# Designing a nanobody against a phage XkdN-like protein

The target is a phage XkdN-like protein from Psychrobacter, or possibly one domain of it. Its binding site is mostly helical, with adjoining loops, and mixes hydrophobic and charged side chains.

Target sequence: MKKIETKGVLDKAAILAFASNSALKVEKIELSEMGGEVYIKELTAGEREALEKQMQSQTDKNAVRATVFVHSVCNADGELMFNVEDIEAIKQLPSRPVIKVFNRSNEINGITPEQVDTAEKNS

Starting nanobody: DVQLQESGGGLVQAGGSLRLSCAASGSILSFDFLGWWRQAPGKEREFVARIIGRVWILLADSVKGRFTISIDSAENTLALQMNRLKPEDTAVYYCFAADDGEYWGQGTQVTVSS

Structure prediction before any mutation:
């Protein structure tokens, strides 16, 4: 066999240990119009599904932006600070900090351009 | 001011495929919302597909599994691949983009004959 091996195949224990010792990103961002900072997080598979379901029920872009906000903004430990009942309150905030959170959350949790284009090969 | 222009519409037999494209006068990647809507004769305009923040792809239930939405960043276009077309897909298809403002294309006719 080759003298150099890539990292081996992950087993069940190694995969599940990631849930216990999350390597998910938590990023501090400055919301200067609100005079402070918040954290935003990389979503788990389950959190991503919940966000997608909630967005399907939203009828306008401001509701969608606020929905991403409540599913992304967390404390330094990655614990969400808001829930779906807060969406209407978030819609009342100045738009720029809400959009800043929306854009950065999308970058952290984004689908690569390849994933967006993949279905074109099946036609 | 942003201008959107659809192309790729036409007449196709049921079961066939069409690919719509939407060209933007500015960078397509600058928009938080991109999507396709359609309007059949005598009906209200309805949602077909959208990409939110280049991350979230949402499709209307009536087109799931048949339609695919994508961004071609090299061509600066939003695309809609429509497969297994049905007569009920007959409509004018509109490109939609939004950031602080909302912008609509002029529409392209898709006609699916049985």
């Amino acid at each position: 066999m080759k003298k150099i091996e890539t990292k081996g195949v992950l087993d069940k224990a190694a995969i599940l240990a990631f849930a216990s010792n999350s390597a998910l990103k938590v990023e501090k961002i400055e919301l200067s119009e609100m005079g402070g900072e918040v954290y935003i997080k990389e979503l788990t598979a389950g959190e991503r599904e919940a966000l997608e379901k909630q967005m399907q029920s939203q009828t306008d872009k401001n509701a969608v932006r606020a929905t991403v906000f409540v599913h992304s903004v967390c404390n330094a430990d990655g614990e969400l600070m808001f829930n779906v009942e807060d969406i209407e309150a978030i819609k009342q905030l100045p738009s720029r900090p809400v959009i800043k959170v929306f854009n950065r959350s999308n970058e952290i949790n984004g689908i690569t351009p390849e994933q967006v284009d993949t279905a074109e090969k099946n036609s | 001011d942003v201008q959107l222009q659809e192309s790729g519409g036409g007449l196709v037999q049921a079961g066939g495929s069409l690919r719509l494209s939407c060209a933007a006068s500015g960078s397509i990647l600058s928009f938080d919302f991109l999507g396709w809507w359609r309007q059949a004769p005598g009906k209200e305009r309805e949602f077909v597909a959208r990409i939110i923040g280049r991350v979230w792809i949402l499709l209307a239930d009536s087109v799931k599994g048949r339609f695919t939405i994508s961004i071609d960043s090299a061509e600066n276009t939003l695309a809609l691949q429509m497969n297994r077309l049905k007569p009920e897909d007959t409509a004018v298809y509109y490109c939609f983009a939004a950031d602080d403002g909302e912008y609509w294309g002029q529409g392209t006719q898709v006609t699916v004959s049985s």

Numbering runs sequentially along each chain rather than following an antibody scheme. All structures and outcomes here are model predictions, and none comes from an experiment.

At the start, the binder's CDR1 pairs D32 with target R65 and rests F33 against target K61 and V64. CDR2 contributes I52, V55 and W56, while CDR3 hydrogen-bonds to target K61. Each round alters the working design, the best so far, and is compared with it. Substitutions always refer to the binder.

## 1. What does V55→H + W56→I do?

This CDR2 pair is computed to be unfavorable. Originally, V55 touches target N106 and G110, while W56 lies against target R48, L51, E52 and M55 and hydrogen-bonds to N106. The variant cannot be placed reliably. Isoleucine lacks tryptophan's broad ring and hydrogen-bond donor, a plausible cost, though the histidine may also contribute. The starting design stays.

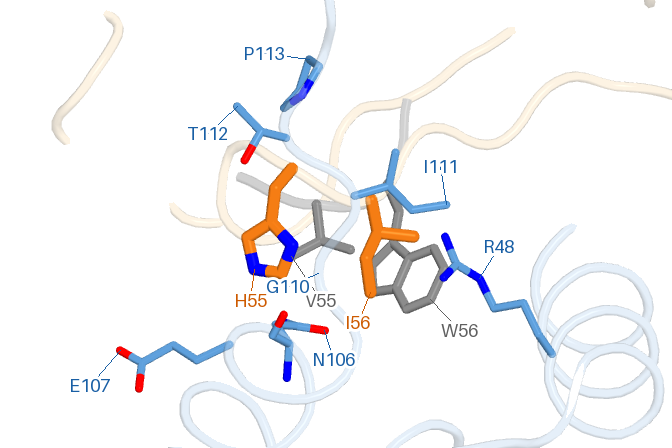
W56→I and V55→H near target R48, N106, G110 and I111, with old side chains gray, new ones orange and target residues blue. Each close-up shows one of several predicted models, with close polar atoms joined by dashes; some don't hold up in repeat predictions, and the text doesn't count them.

## 2. How does G53→F fare?

The variant is expected to be a stronger binder, and it becomes the working design. In CDR2, G53 only grazes target F102 and N106. Phenylalanine reaches target K61, V64, R65 and F102, probably filling hydrophobic space that glycine leaves empty.

The binder also shifts. Its D32 trades a salt bridge with target R65 for one with K61, its R50 hydrogen-bonds to the backbone of target Q56, and its I51 meets target V116. Binder I52 loses target F102, and V55 loses target N106.

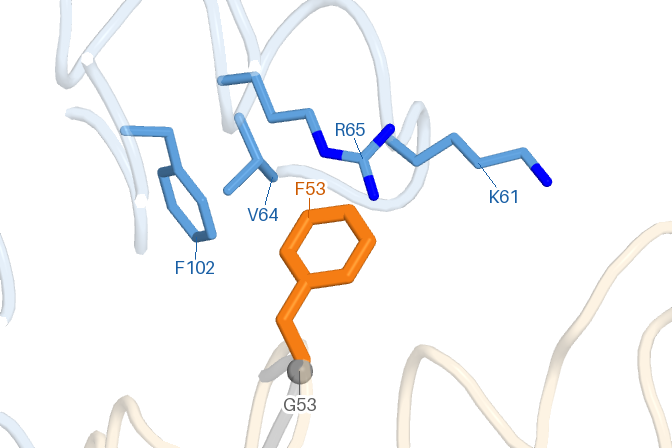
G53→F beside target K61, V64, R65 and F102, with the old binder laid onto the new pose.

## 3. What comes of F33→Y + I51→F + L59→F?

A weaker binder is expected, and the set is dropped. In the working design, F33 sits against target D60, K61 and V64, I51 touches target V116, and CDR2's L59 brushes target Q56. All the replacements add bulk and might crowd the interface, but without a dependable pose none can be singled out.

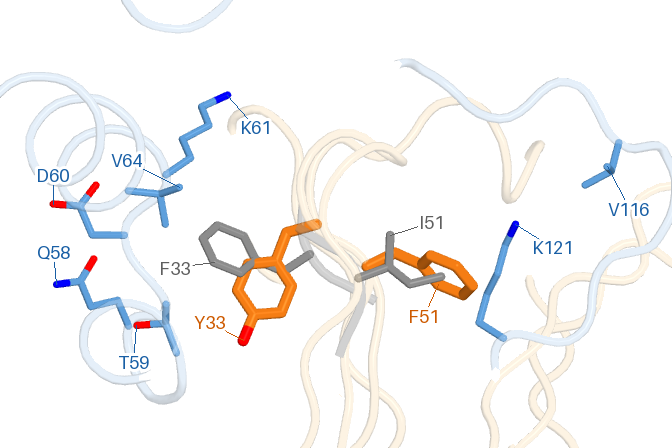
F33→Y and I51→F with target D60, K61, V64 and V116.

## 4. What is the effect of F31→L?

The predicted change is negligible, so F31 stays. Neither side chain at this CDR1 position keeps steady contact with the target, which may explain the indifference. Binder R50 loses its hydrogen bond to the backbone of target M55 without evident cost.

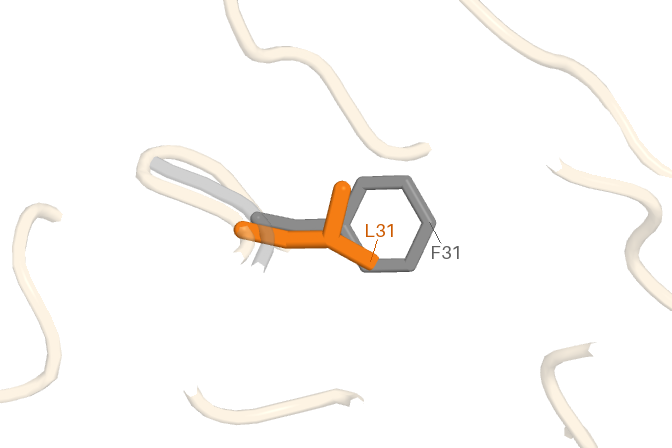
F31→L, with no target residue close enough to be drawn.

## 5. Where does I57→P + L59→W lead?

These CDR2 substitutions are computed to be unfavorable and are set aside. I57 touches target V116, but in a shifted pose the proline meets target K121, and the tryptophan lies along target K121, N122 and S123.

Binder D32 returns to target R65 and touches F102, and binder F47 reaches target T59. Gone are the links from binder D32, R50 and I51 to target K61, Q56 and V116, respectively. The new contacts apparently do not repay those losses.

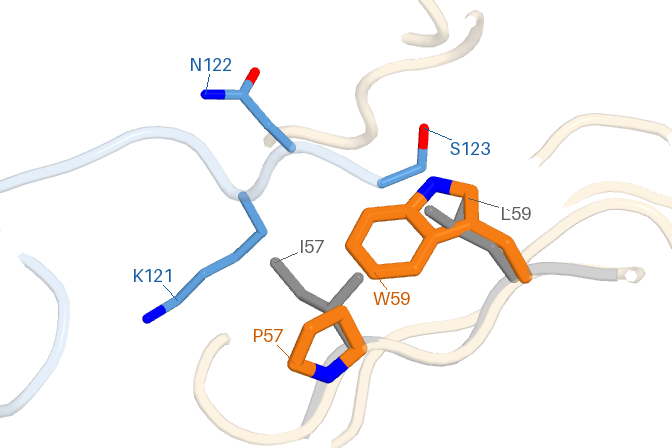
L59→W and I57→P by target K121, N122 and S123, with the old binder laid onto the new pose.

## 6. What happens with I51→N + L58→M?

The pair is expected to make a weaker binder and is not kept. I51 contacts target V116, and L58, also in CDR2, rests on target E52 and M55. No trustworthy pose emerges. Polar asparagine may suit a valine neighbor poorly, or flexible methionine may fit less snugly than leucine.

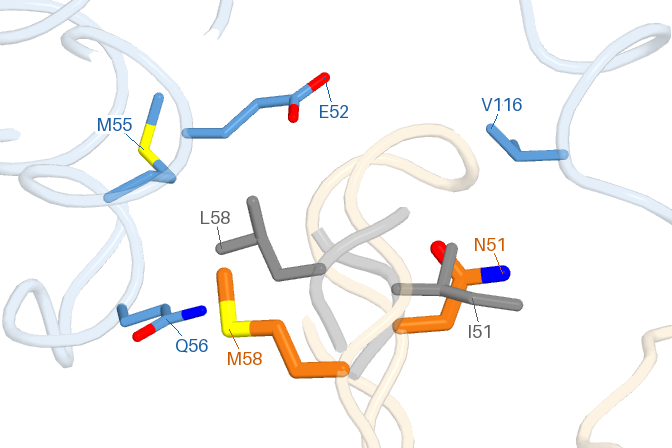
L58→M and I51→N near target E52, M55, Q56 and V116.

## 7. What does F33→P do?

This substitution is computed to be strongly unfavorable, so F33 remains. Its ring covers target D60, K61 and V64, and the proline variant has no reliable placement. Proline removes that aromatic surface and constrains the CDR1 backbone, either of which could explain the result.

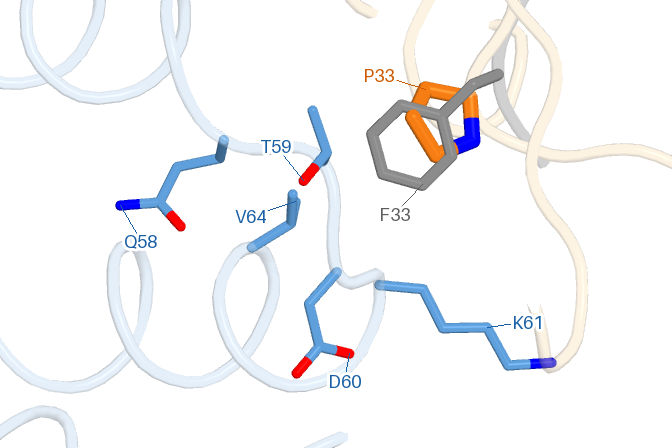
F33→P beside target T59, D60, K61 and V64.

## 8. How does I51→V + I52→F + W56→P fare?

The result is expected to be a much weaker binder and is discarded. Binder I51 touches target V116, and I52 touches target V64. W56 now spans target R48, L51, E52, M55, F102, N106 and I111, with a hydrogen bond to N106. Losing that ring is a likely cause, but the variant's pose is uncertain and the changes cannot be separated.

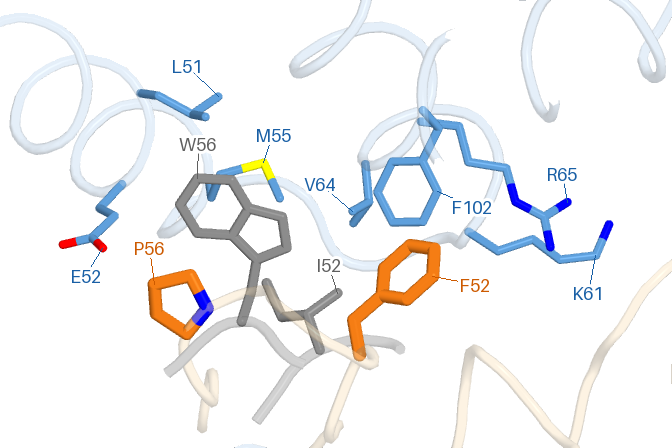
W56→P and I52→F among target L51, M55, V64 and F102.

## 9. What follows from D100→E?

The substitution is computed to be roughly neutral, and D100 stays. This CDR3 aspartate forms a salt bridge with target K61, whereas the longer glutamate hardly reaches the lysine. That bridge therefore seems to contribute little, perhaps because binder D32 also pairs with K61.

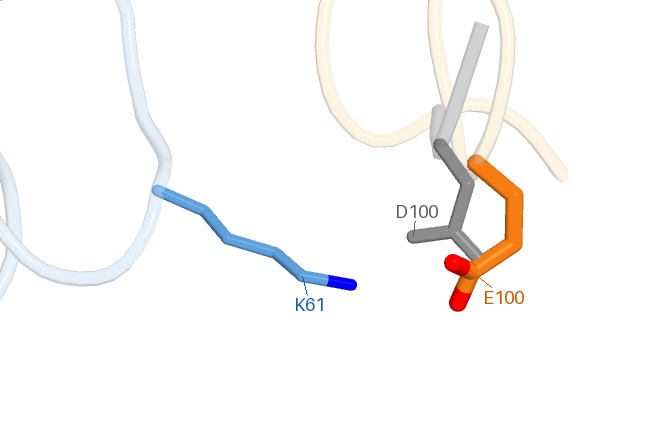
D100→E next to target K61.

## 10. What comes of F33→I + V55→R?

Together they are computed to be unfavorable, and neither is kept. F33 covers the patch around target V64, while V55 nestles against target I111, T112 and P113. The model cannot settle on a pose. Isoleucine offers no flat ring, and long, charged arginine may be awkward on V55's largely nonpolar patch.

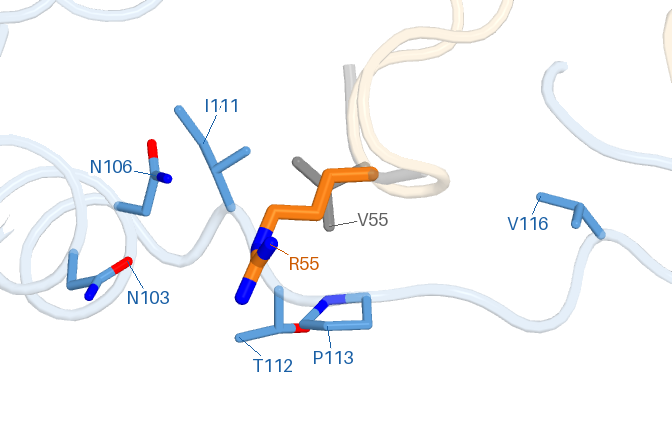
V55→R near target N106, I111, T112 and P113.

## 11. What is the effect of I51→L + W56→I?

A much weaker binder is expected, leaving the working design unchanged. With no credible pose, the fate of I51's contact with target V116 is unknown. Leucine is chemically close to isoleucine, so suspicion falls mainly on losing W56's reach from target L51 to I111, though this round does not isolate it.

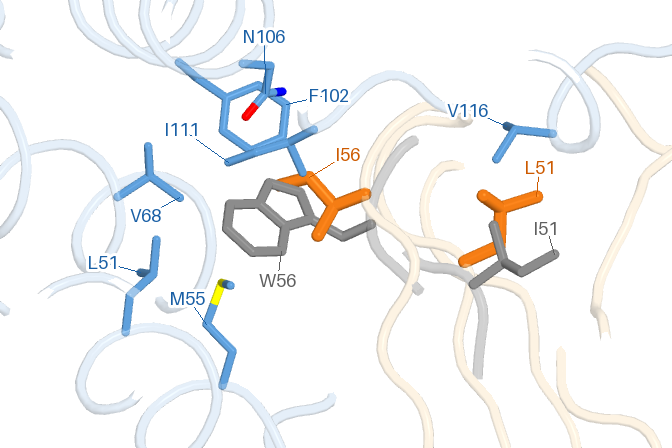
W56→I and I51→L with target L51, M55, F102, N106 and V116.

## 12. What happens with D32→S + F33→N + L58→S?

This combination is computed to be highly unfavorable and is dropped. It removes the charge that pairs D32 with target K61, the ring over target V64, and the leucine against target E52 and M55. The variant lacks a convincing pose, and its small polar side chains probably cannot replace both the packing and the salt bridge.

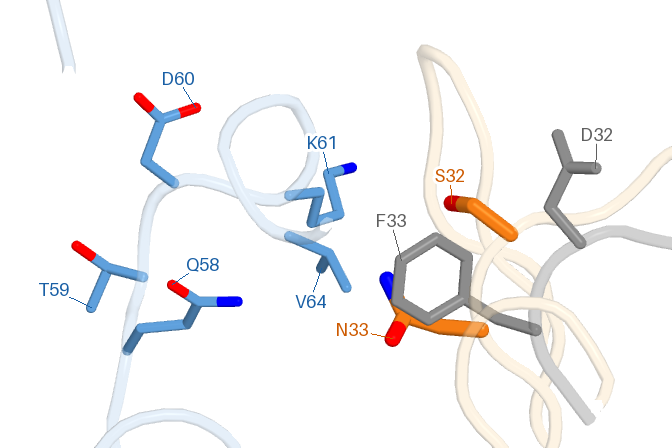
F33→N and D32→S by target D60, K61 and V64.

## 13. Where does F33→Y + R50→K + I52→T lead?

The variant is expected to be a far weaker binder and is not carried forward. Binder F33 and I52 both touch target V64, and R50 hydrogen-bonds to the backbone of target M55, Q56 and Q58. Lysine cannot copy arginine's spread of donors, while tyrosine and threonine bring hydroxyls near a hydrophobic spot. These remain guesses, since the variant's pose is unresolved.

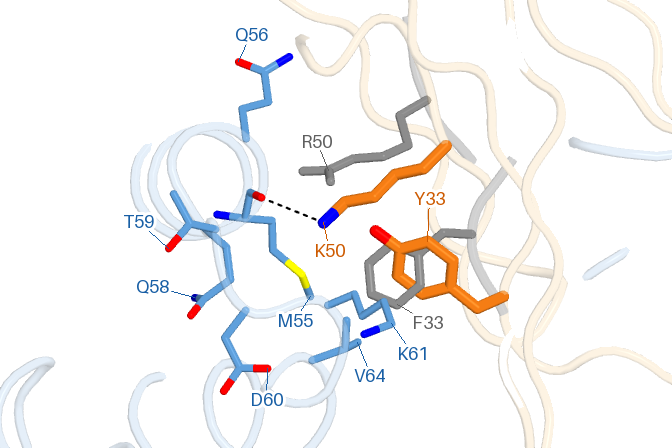
F33→Y and R50→K near target M55, Q56, Q58, K61 and V64.

## 14. How does F53→Y + V55→W fare?

The pair is computed to be very unfavorable, so both are discarded. F53 fits among target K61, V64, R65 and F102, and V55 adjoins target I111, T112 and P113. The enlarged loop is not placed with confidence. Either the added hydroxyl or the much bigger tryptophan may exceed the room available.

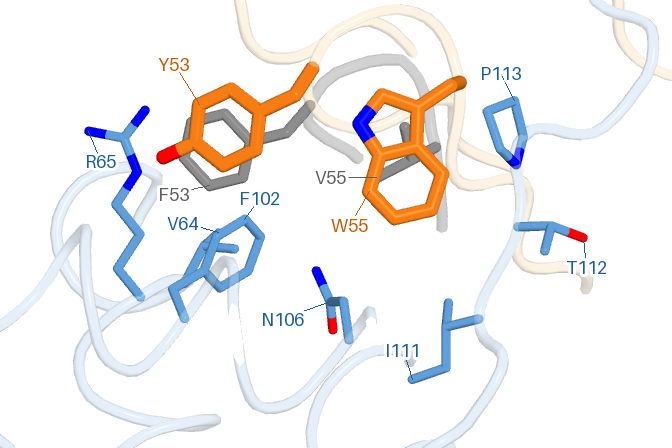
V55→W and F53→Y with target V64, R65, F102, I111 and P113.

## 15. What does W56→D do?

This substitution alone is expected to give a far weaker binder, and W56 stays. The tryptophan covers target L51, M55, F102 and I111 and donates a hydrogen bond to N106. Aspartate would put a small charged group in this hydrophobic setting, near target E52, and yields no dependable pose. Every W56 replacement tried fares badly, suggesting that the large ring itself matters.

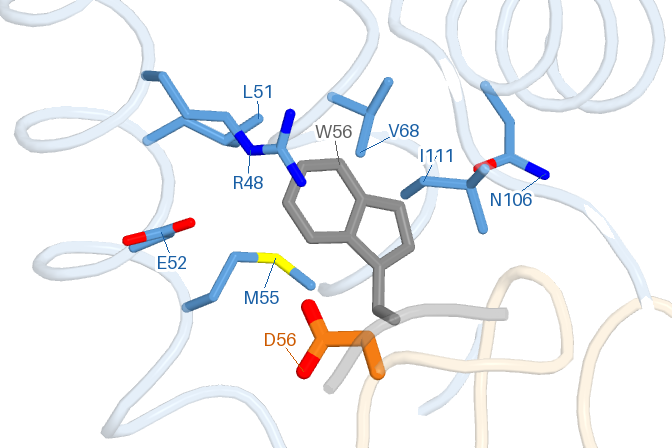
W56→D among target R48, L51, E52, M55, N106 and I111.

## 16. What comes of I51→F + L58→F?

The pair is computed to be favorable and becomes the working design. F58 keeps leucine's contacts with target E52 and M55 and extends to Q56. F51 loses isoleucine's hold on target V116 and finds no steady partner. Binder R54 gains target P113, while binder I57 leaves V116, and the hydrogen bonds from binder R50 and W56 to target M55 and N106 disappear.

The broader ring at 58 is the likelier source of the gain, though it is never tested alone.

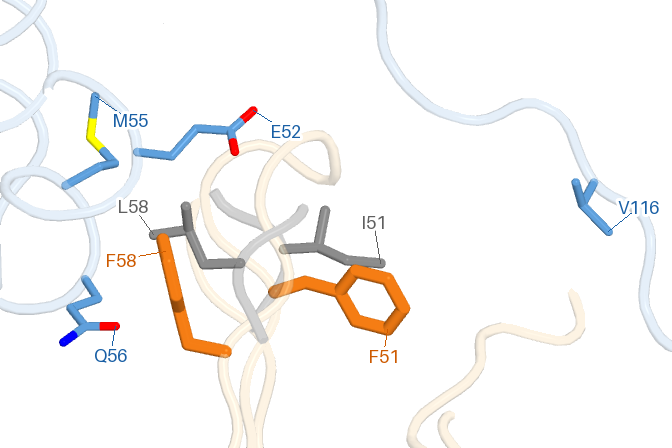
L58→F and I51→F with target E52, M55, Q56 and V116.

## 17. What follows from F51→I + F53→L + R54→N?

This variant is expected to be a stronger binder, and all its substitutions are kept. The restored I51 meets target V116 again. L53 holds the contacts F53 had with target K61, V64 and F102, so an aromatic ring seems unnecessary there. In CDR2, R54 rests on target P113, whereas N54 only skims P113 and V116.

Binder W56 regains its hydrogen bond to target N106, I57 returns to target V116, and D32 sits closer against target K61. Binder F33 and D100 lose their links to K61, and R50 loses its bond to target Q58. Recovered packing may outweigh these losses, but no single substitution can take the credit.

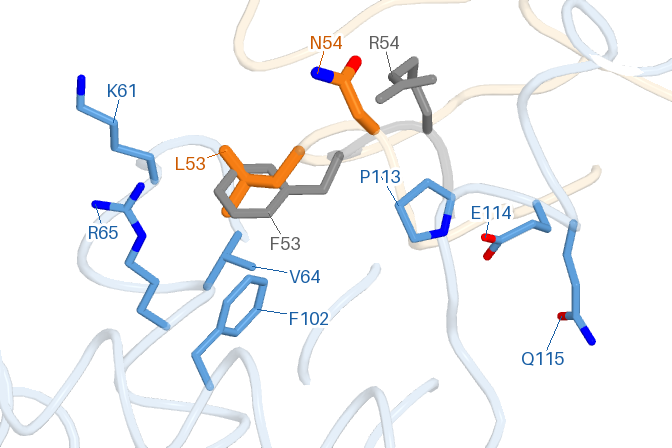
F53→L and R54→N near target K61, V64, F102 and P113.

## The resulting design

The best design overall comes from round 17 and differs from the start by G53→L + R54→N + L58→F. It is expected to be a far stronger binder than the starting nanobody, although its interface is predicted with only moderate confidence.

Final nanobody: DVQLQESGGGLVQAGGSLRLSCAASGSILSFDFLGWWRQAPGKEREFVARIILNVWIFLADSVKGRFTISIDSAENTLALQMNRLKPEDTAVYYCFAADDGEYWGQGTQVTVSS

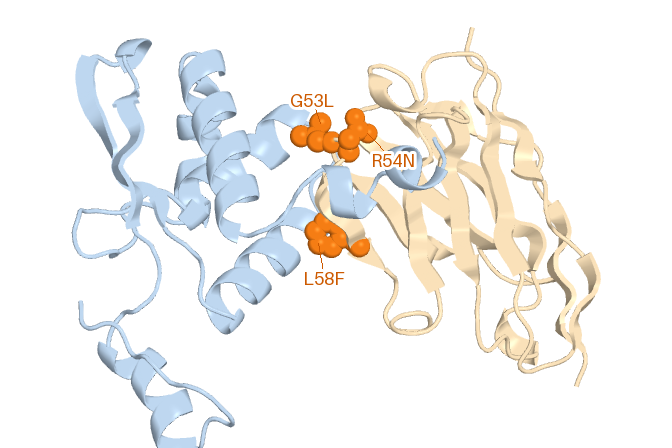
The whole final complex, with the target pale blue, the binder pale orange and side chains that differ from the start as orange spheres.

## What this target wants from a binder

The predictions favor a largely hydrophobic CDR2 built around W56, which spans target L51, M55, V68, F102 and I111 and hydrogen-bonds to N106. Position 53 benefits from leucine or phenylalanine against target V64 and F102. With less direct evidence, the models favor phenylalanine at 58 over target M55, compact V55 by target I111 and P113, I52 on target V64, and I51 and I57 on target V116.

In CDR1, they favor keeping F33 over target V64, with acidic D32 paired to target K61. The binder's framework residues I71, S73 and A74 also engage target V116 through A119, partly by backbone hydrogen bonds, but their importance is untested. The conservative changes at binder positions 31 and 100 make little computed difference.

The predictions argue most clearly against aspartate at 56 and proline at 33, and more broadly against replacing either ring. Larger side chains at 55 and 59, and small polar ones at the hydrophobic contacts, also look risky, though that evidence comes mostly from combined substitutions.